A binder for this site on a bacterial GIY-YIG domain-containing protein faces a mixed surface, where hydrophobic side chains lie among acidic and basic ones. Covering nonpolar surface is generally favorable, but covering a charge strips it of water, a cost that a polar partner must repay.

The target sequence is: MSYLVYILKCSDNSYYVGITNNVEKRVWEHNQGIVRGYTFKRKPVRLVYFQEFKDVNEAIAFEKQLKGWRRVKKEALINKNIDKLKKLTKGYNSHPSSSSG

The binder is a nanobody, which starts as: QVQLQESGGGLVQAGGSLRLSCTTSGFGFNLAILSWFRQAPGEEREFVGRIIRRSGSTRYADSVKGRFTISRDNAKNTFYLQMNSLKTEDTAVYYCAAIELGKVGIYWGQGTQVTVSS

Modelled complex:
């Protein structure tokens, strides 16, 4: 099964690193206050990064590595990924969206 | 202002097939994960499957593996749930959902009813 190592940005601008096979449910749980611990007092949280792994041991190793990174290194990873997504979406957004609510 | 709109729900006999569509709009470069959930009467909303927009990688709940397929058409800002070999226990309101990186929460559609009769 696929595993996602993810980074949440919390309401106090701190970062939480986690691993899940269901990030949609996990983000929802964090924001509903079902997850006790670090994020409970720091809601709302926002998903800012994830990386997919097929091997659970590789995912665990990356999660542990990422938890040990200083804030600036986590931010560098997040910003590099955002910059890559911006480049990829130029074609995707070449047609202005007509359904702004 | 982001919107999700489901379509394609209806009544179908067991063993049949149905394709749901979810049209997305107002999302920017950071639209990352597109998902289907379902909710039967009196039950909590249940994960059905998701597609990672950039890679096309999919994941399904065990109850639907081999029967349901998610695909996307990025040019139309639409993703789909192809449901085959439908069972009466698949009867539910089906919701599409989206996660944008850096945004709070999950965006939800209004839901579309799927009813599987025996």
């Amino acid at each position: 099964m696929s595993y996602l190592v993810y980074i949440l940005k919390c309401s106090d601008n701190s970062y939480y690193v986690g691993i899940t096979n269901n990030v949609e449910k996990r983000v929802w749980e964090h924001n509903q206050g079902i997850v006790r611990g670090y994020t409970f007092k720091r809601k709302p949280v926002r998903l800012v990064y994830f990386q997919e792994f097929k091997d659970v041991n590789e995912a665990i190793a990356f999660e542990k590595q990422l938890k040990g990174w200083r804030r600036v290194k986590k931010e560098a990873l997040i910003n590099k990924n955002i910059d890559k997504l911006k480049k990829l979406t130029k074609g995707y957004n070449s047609h202005p969206s007509s359904s702004s609510g | 202002q982001v919107q999700l709109q489901e379509s394609g729900g209806g009544l179908v006999q067991a063993g049949g097939s149905l394709r749901l569509s979810c049209t997305t709009s107002g999302f920017g470069f950071n639209l990352a994960i597109l998902s289907w959930f379902r909710q039967a009467p009196g039950e909590e909303r249940e994960f059905v499957g998701r597609i990672i927009r950039r890679s096309g990688s999919t994941r399904y709940a065990d109850s639907v593996k081999g029967r349901f397929t998610i695909s996307r058409d990025n040019a139309k800002n639409t993703f789909y749930l192809q449901m085959n070999s439908l069972k009466t226990e698949d009867t539910a309101v089906y919701y599409c959902a989206a996660i944008e990186l850096g945004k709070v929460g999950i965006y939800w559609g209004q839901g579309t009813q799927v009813t599987v009769s025996s």

Every structure here is modelled, and every outcome is a prediction drawn from such a model, not a measurement. Residues are numbered sequentially along each chain, without an antibody numbering scheme.

In the starting model, the binder's CDR1 loop rests on target F50 and on the helical residues I82, L85, K86 and T89. CDR2 meets target F50 and E52, while CDR3 follows the target strand from R46 to V48. Several binder side chains surround target E24. Each mutant is made from, and compared with, the best design so far, called the current lead.

The first mutant is A32Y+R50H+R53S+S57N. Binder A32 sits against target F50, R50 lies against target E24, R53 grazes target T89, and S57 hydrogen-bonds to target E52. Predicted affinity falls, and the starting design is kept. H50 and N57 hydrogen-bond to target E24 and E52, respectively, but Y32 and S53 find no steady partner, and binder F29 leaves target I82 and L85. Tyrosine may be too large for position 32, though its effect cannot be separated from the others.

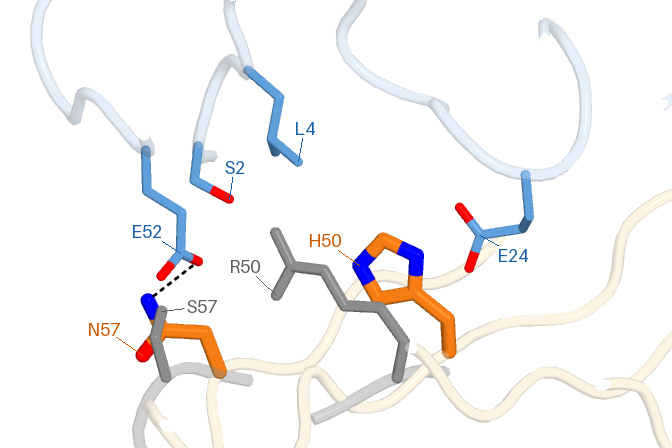
R50H and S57N are shown with old side chains in gray and new ones in orange, near target E24 and E52 in blue. These views use one predicted model apiece and draw its polar contacts as dashes; the text goes by what most predictions agree on, which may be fewer bonds.

In S35T+S57T+R59Y+G102D, the old S35 brushes target E24 and S57 hydrogen-bonds to target E52. R59 bonds to the backbone of target N21, and G102 pairs backbone to backbone with target L47. The combination is predicted to stabilize the complex and becomes the current lead. In a shifted pose, T35 hydrogen-bonds to target E24, Y59 lies against target S2 and E52, and T57 only skims E52. D102 keeps the backbone bond while adding a salt bridge to target R46 and contact with target V48. Binder R53 and R54 gain hydrogen bonds to target T89 and the F50 backbone, respectively. Better pairing of the target's charges is a plausible cause, but the credit belongs to the set.

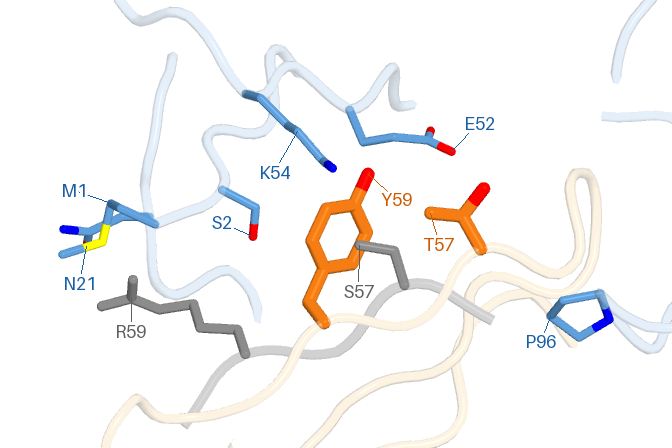
R59Y and S57T are shown near target S2, N21 and E52.

Next comes F29I+S55K+G56I+D102Q. F29 covers target I82, K86 and T89, and D102 pairs with target R46, whereas S55 hardly reaches target E52 and G56 has no steady contact. The modelled interaction gets much weaker. No reliable pose emerges, so new contacts cannot be assigned. Losing both an aromatic ring and a salt bridge is a reasonable, unproven explanation.

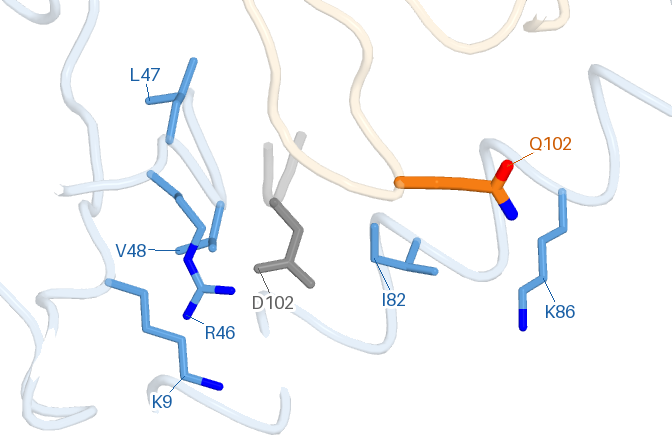
D102Q is laid onto the earlier design's pose beside target R46, L47 and V48.

R54I replaces an arginine that forms a salt bridge with target E52 and hydrogen-bonds to target N81 and the F50 backbone. Predicted affinity is essentially unchanged, and the current lead stays. I54 settles against target N81, K84 and L85, while binder F29 regains target L85. The new packing appears to offset the lost polar bonds.

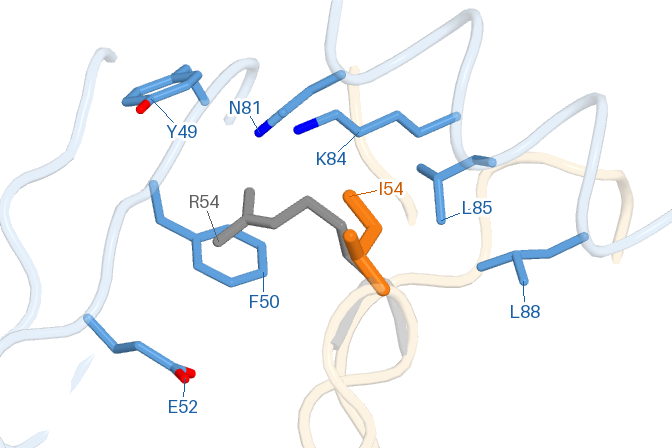
R54I is shown among target E52, N81, K84 and L85.

L101M alters a CDR3 leucine nestled among target L47, V48, F50, I82 and L85. This mutation is predicted to destabilize the complex. Methionine keeps those neighbors except I82. Both side chains are hydrophobic, but branched leucine may fit this surface better, and flexible methionine gives up more freedom when held in place.

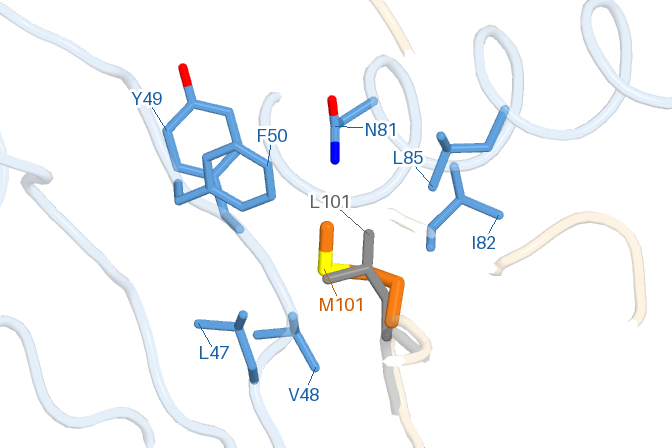
L101M is shown with target L47, V48, F50, I82 and L85.

R53W exchanges an arginine that lies against target T89 and hydrogen-bonds to it. The modelled interaction gets weaker. Tryptophan makes no lasting contact, and neighboring binder R54 loses its bonds to target F50 and E52. The large ring seems to disturb the loop without burying any useful surface.

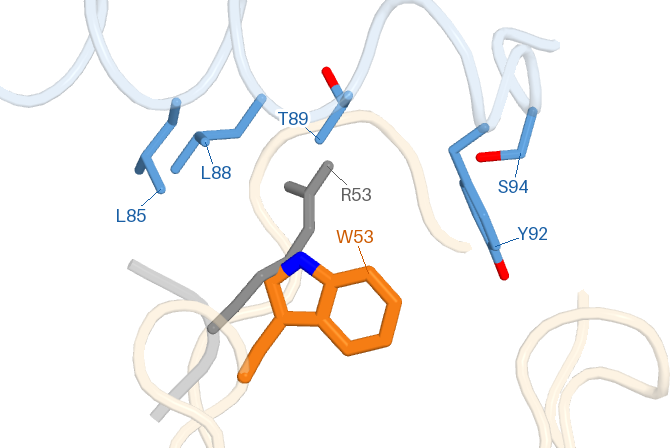
R53W is shown near target L85, L88 and T89.

F29G+L101M+D102T+V104F changes the binder residues that meet, in order, the target helix around K86, the hydrophobic patch around target F50, the charge of target R46, and target P44 and R46. Predicted affinity falls steeply, and the binder cannot be placed with confidence. L101M is already unfavorable alone, and removing the F29 ring and the D102 charge may compound it. The share due to V104F is unknown.

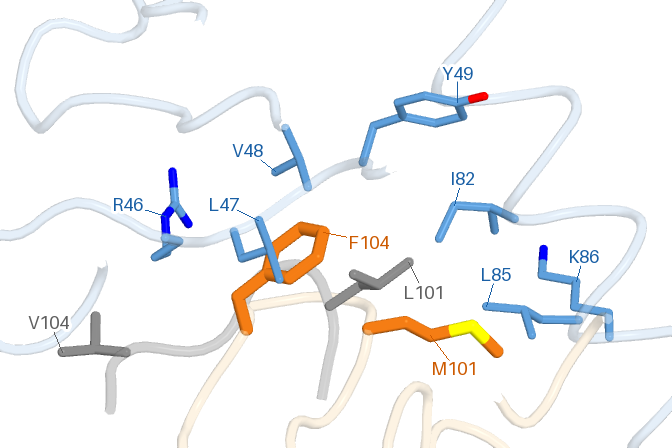
V104F and L101M are laid onto the earlier design's pose near target R46, V48 and I82.

In I52R+R54L+G56N+I106K, the old I52 contacts target F50 and E52, and R54 bonds to both and to target N81. G56 has no steady partner, and I106 touches target E24. The set is predicted to destabilize the complex greatly. The pose shifts, with R52 forming a salt bridge to target E52 and L54 meeting target K84, L85 and L88. N56 remains unengaged, K106 only grazes target E24 and W28, and binder R53 loses target T89. The new salt bridge apparently cannot repay the accompanying changes, perhaps because burying a charge beside target F50 is costly.

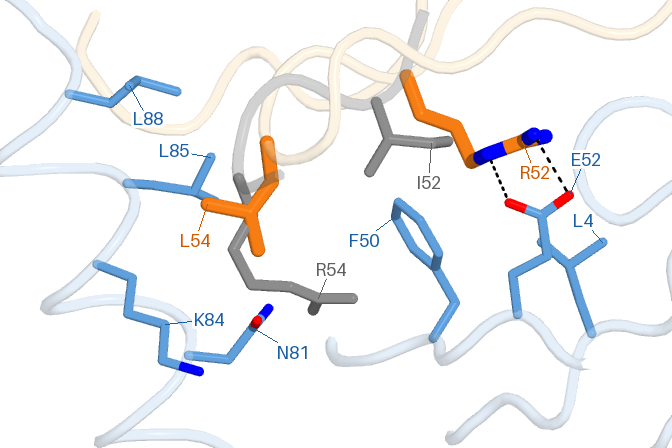
R54L and I52R are shown with target F50, E52, K84, L85 and L88.

R53W+Y59R+D102G+K103E replaces R53 at target T89, Y59 at target S2 and E52, D102 at target R46 through V48, and K103, which just brushes target R46 and L47. Predicted affinity falls. In an altered pose, R59 returns to target N21, and G102 retains only the backbone bond to target L47. W53 has no steady partner, and E103 scarcely reaches target R46. R53W is unfavorable by itself, so the cost of the two reversions remains uncertain.

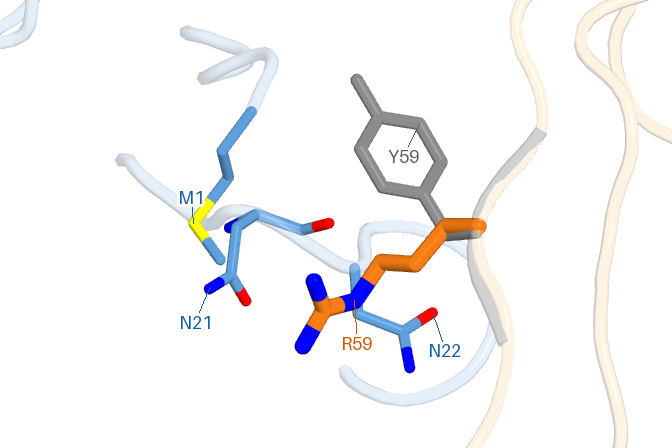
Y59R is shown near target N21 and N22, with the old binder laid onto the new pose.

R54Q puts a neutral amide in place of the arginine bonded to target F50, E52 and N81. The modelled interaction gets stronger, and this mutant becomes the current lead. Q54 rests against target L85 and L88, and binder F29 regains target L85, although binder R53 loses target T89 and L101 loses target L85. Glutamine may suit a partly exposed spot by packing its methylene groups while leaving its amide in water. Removing the charge cannot be the whole explanation, since isoleucine does that too and brings no predicted gain.

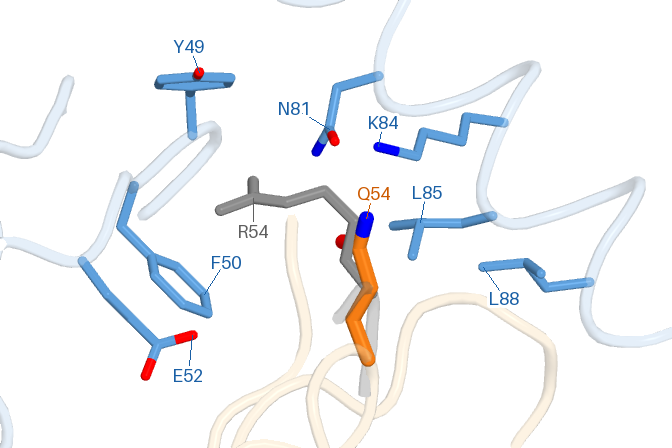
R54Q is shown among target E52, N81, L85 and L88.

I52R+Q54F+I99M+K103D acts on two loops. In CDR2, I52 touches target F50 and E52, and Q54 touches target L85 and L88. In CDR3, I99 meets target E24 and L47, and K103 skims target R46 and L47. Predicted affinity drops sharply, with no dependable pose to inspect. I52R again appears in a strongly unfavorable set, which casts suspicion on it without isolating it.

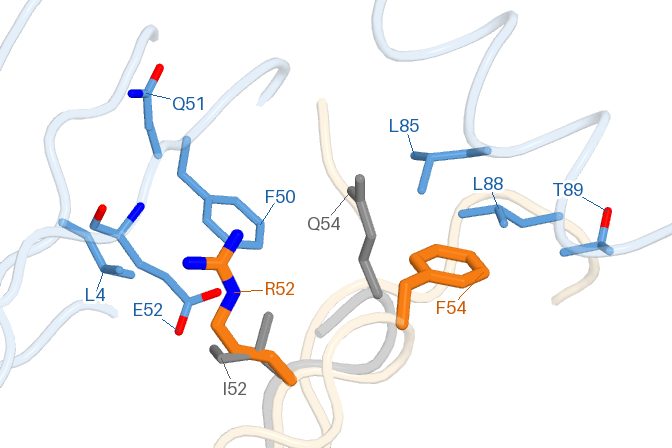
Q54F and I52R are laid onto the earlier design's pose near target F50, E52, L85 and L88.

A32L enlarges the small side chain that sits against target F50. This single mutation is predicted to destabilize the complex severely. Leucine still touches F50, while at target E24 binder R50 gains contact and I106 loses it. These modest changes do not explain so large an effect, but they could reflect crowding. Tyrosine's earlier failure to contact F50 from this position also suggests little spare room.

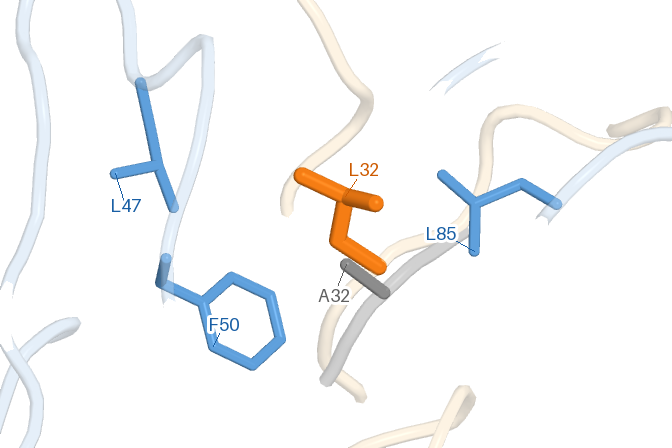
A32L is shown beside target L47, F50 and L85.

K103D reverses the charge of a residue in only glancing contact with target R46 and L47. The modelled interaction becomes far weaker. Aspartate makes the same faint contacts, while target L85 gains binder L101 and loses Q54. The contacts do not account for this result, especially as an acid near an arginine might be expected to help. An indirect effect on the loop, such as repulsion from binder D102, is possible.

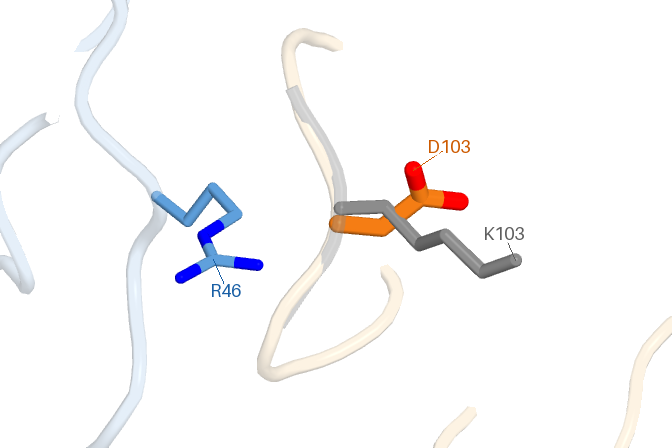
K103D is shown next to target R46.

In F29D+S55K+I99V+K103D, the old F29 spans target I82, L85, K86 and T89, and S55 hydrogen-bonds to target E52. I99 touches target E24 and L47, and K103 lightly meets target R46 and L47. A large fall in predicted affinity follows. D29 keeps target K86 and T89, with a backbone hydrogen bond to the latter, but loses I82 and L85. K55 disengages and V99 loses target L47, although binder R53 picks up target L85 and T89. Lost hydrophobic contact may contribute, but K103D alone already carries a large predicted penalty.

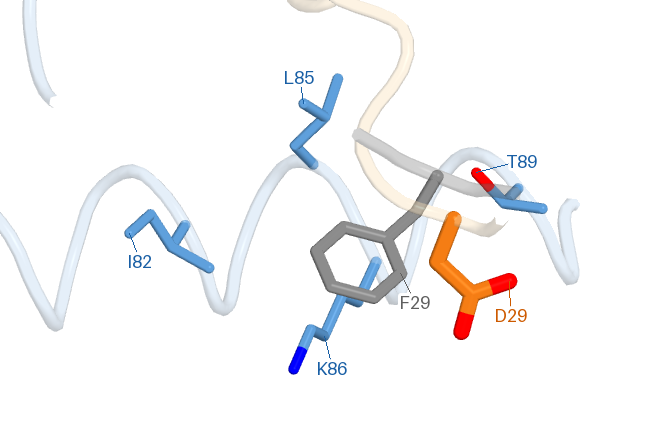
F29D is shown against target I82, L85, K86 and T89.

I33K+Q54H+K103Y+V104Y replaces I33 on target F50, Q54 on target L85 and L88, K103 at the fringe of target R46 and L47, and V104 on target P44 and R46. The modelled interaction weakens greatly, and the binder's position is left uncertain. Placing a lysine charge against the ring of target F50 is one plausible cause, though any of these mutations could contribute.

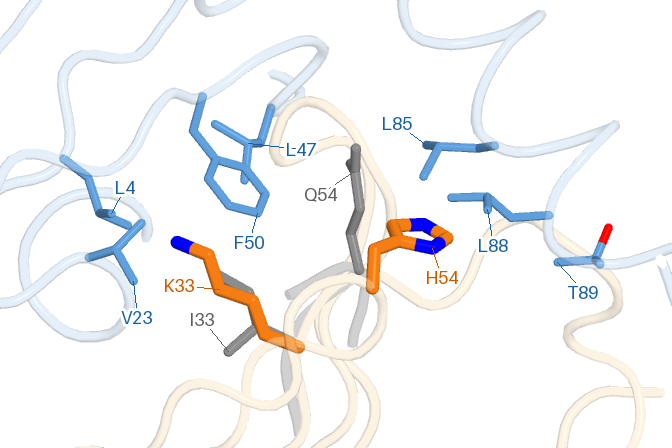
I33K and Q54H are laid onto the earlier design's pose near target F50, L85 and L88.

F29D, made alone, swaps the ring covering target I82, L85, K86 and T89 for a short carboxylate. Predicted affinity falls markedly. D29 holds no steady contact, and binder Q54 loses target L85. Here the penalty traces to position 29, probably because aspartate prefers water and cannot cover the nonpolar face of the helix.

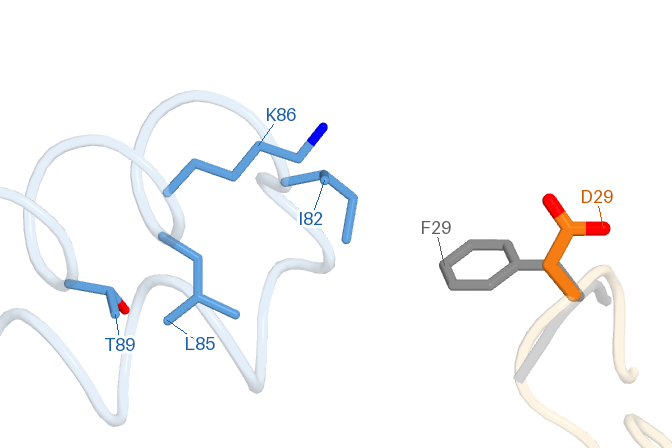
F29D is shown with target I82, L85, K86 and T89.

F29D+Q54I+Y59R+D102G changes F29 and Q54 on the target helix around L85, Y59 at target S2 and E52, and D102 at target R46 through V48. Together these mutations are predicted to destabilize the complex heavily. The pose moves, leaving D29 in slight contact with target L85 and T89 and I54 without a steady partner. R59 returns to target N21, and G102 keeps the bond to target L47 but has no salt bridge. F29D could explain much of the loss by itself.

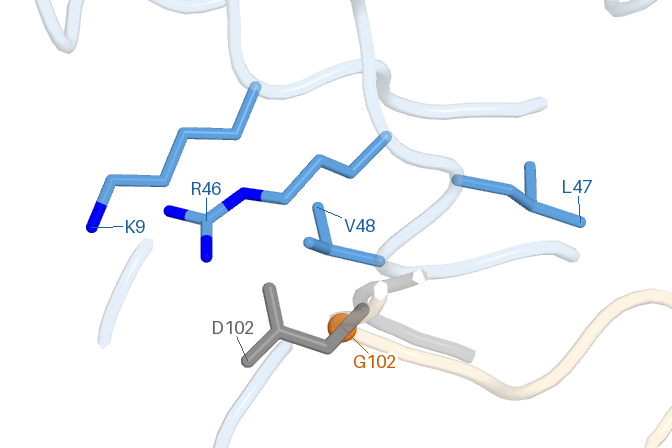
D102G is shown beside target R46, L47 and V48.

The best design overall is S35T+R54Q+S57T+R59Y+G102D. Its interface is modelled with confidence, and its predicted affinity is far above that of the starting nanobody.

Its sequence is: QVQLQESGGGLVQAGGSLRLSCTTSGFGFNLAILTWFRQAPGEEREFVGRIIRQSGTTYYADSVKGRFTISRDNAKNTFYLQMNSLKTEDTAVYYCAAIELDKVGIYWGQGTQVTVSS

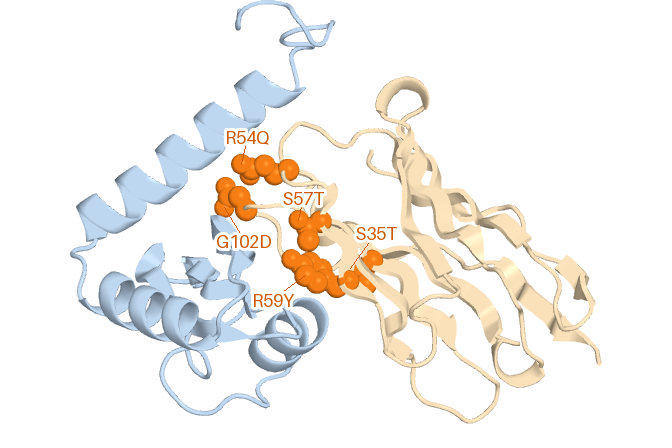
The whole final complex is shown with the target in pale blue, the binder in pale orange, and the side chains that differ from the start as orange spheres.

Against this target, the predictions favor closely fitted hydrophobic contacts bordered by polar partners. Binder F29 supplies a large nonpolar ring for target I82, L85, K86 and T89. Target F50 is enclosed by a small A32 and the branched I33, I52 and L101, with single mutations supporting alanine at 32 and leucine at 101. At binder position 54, neutral glutamine beside target L85 and L88 is preferred to arginine or isoleucine.

Around these contacts, binder T35 and R50 pair with target E24, and binder S55, T57 and Y59 offer hydrogen bonds to target E52. Binder D102 pairs with target R46 while keeping the backbone bond to target L47. The mutations at 35, 57, 59 and 102 are supported only as a group.

The predictions disfavor aspartate at 29 or 103, added bulk at 32, tryptophan at 53 and methionine at 101. Positive charges at 33 and 52, next to target F50, are also suspect, although they appear only in combinations. The favored binder keeps its nonpolar side chains matched in size and shape to the target's hydrophobic patch, and gives the surrounding charges polar partners without disturbing that fit.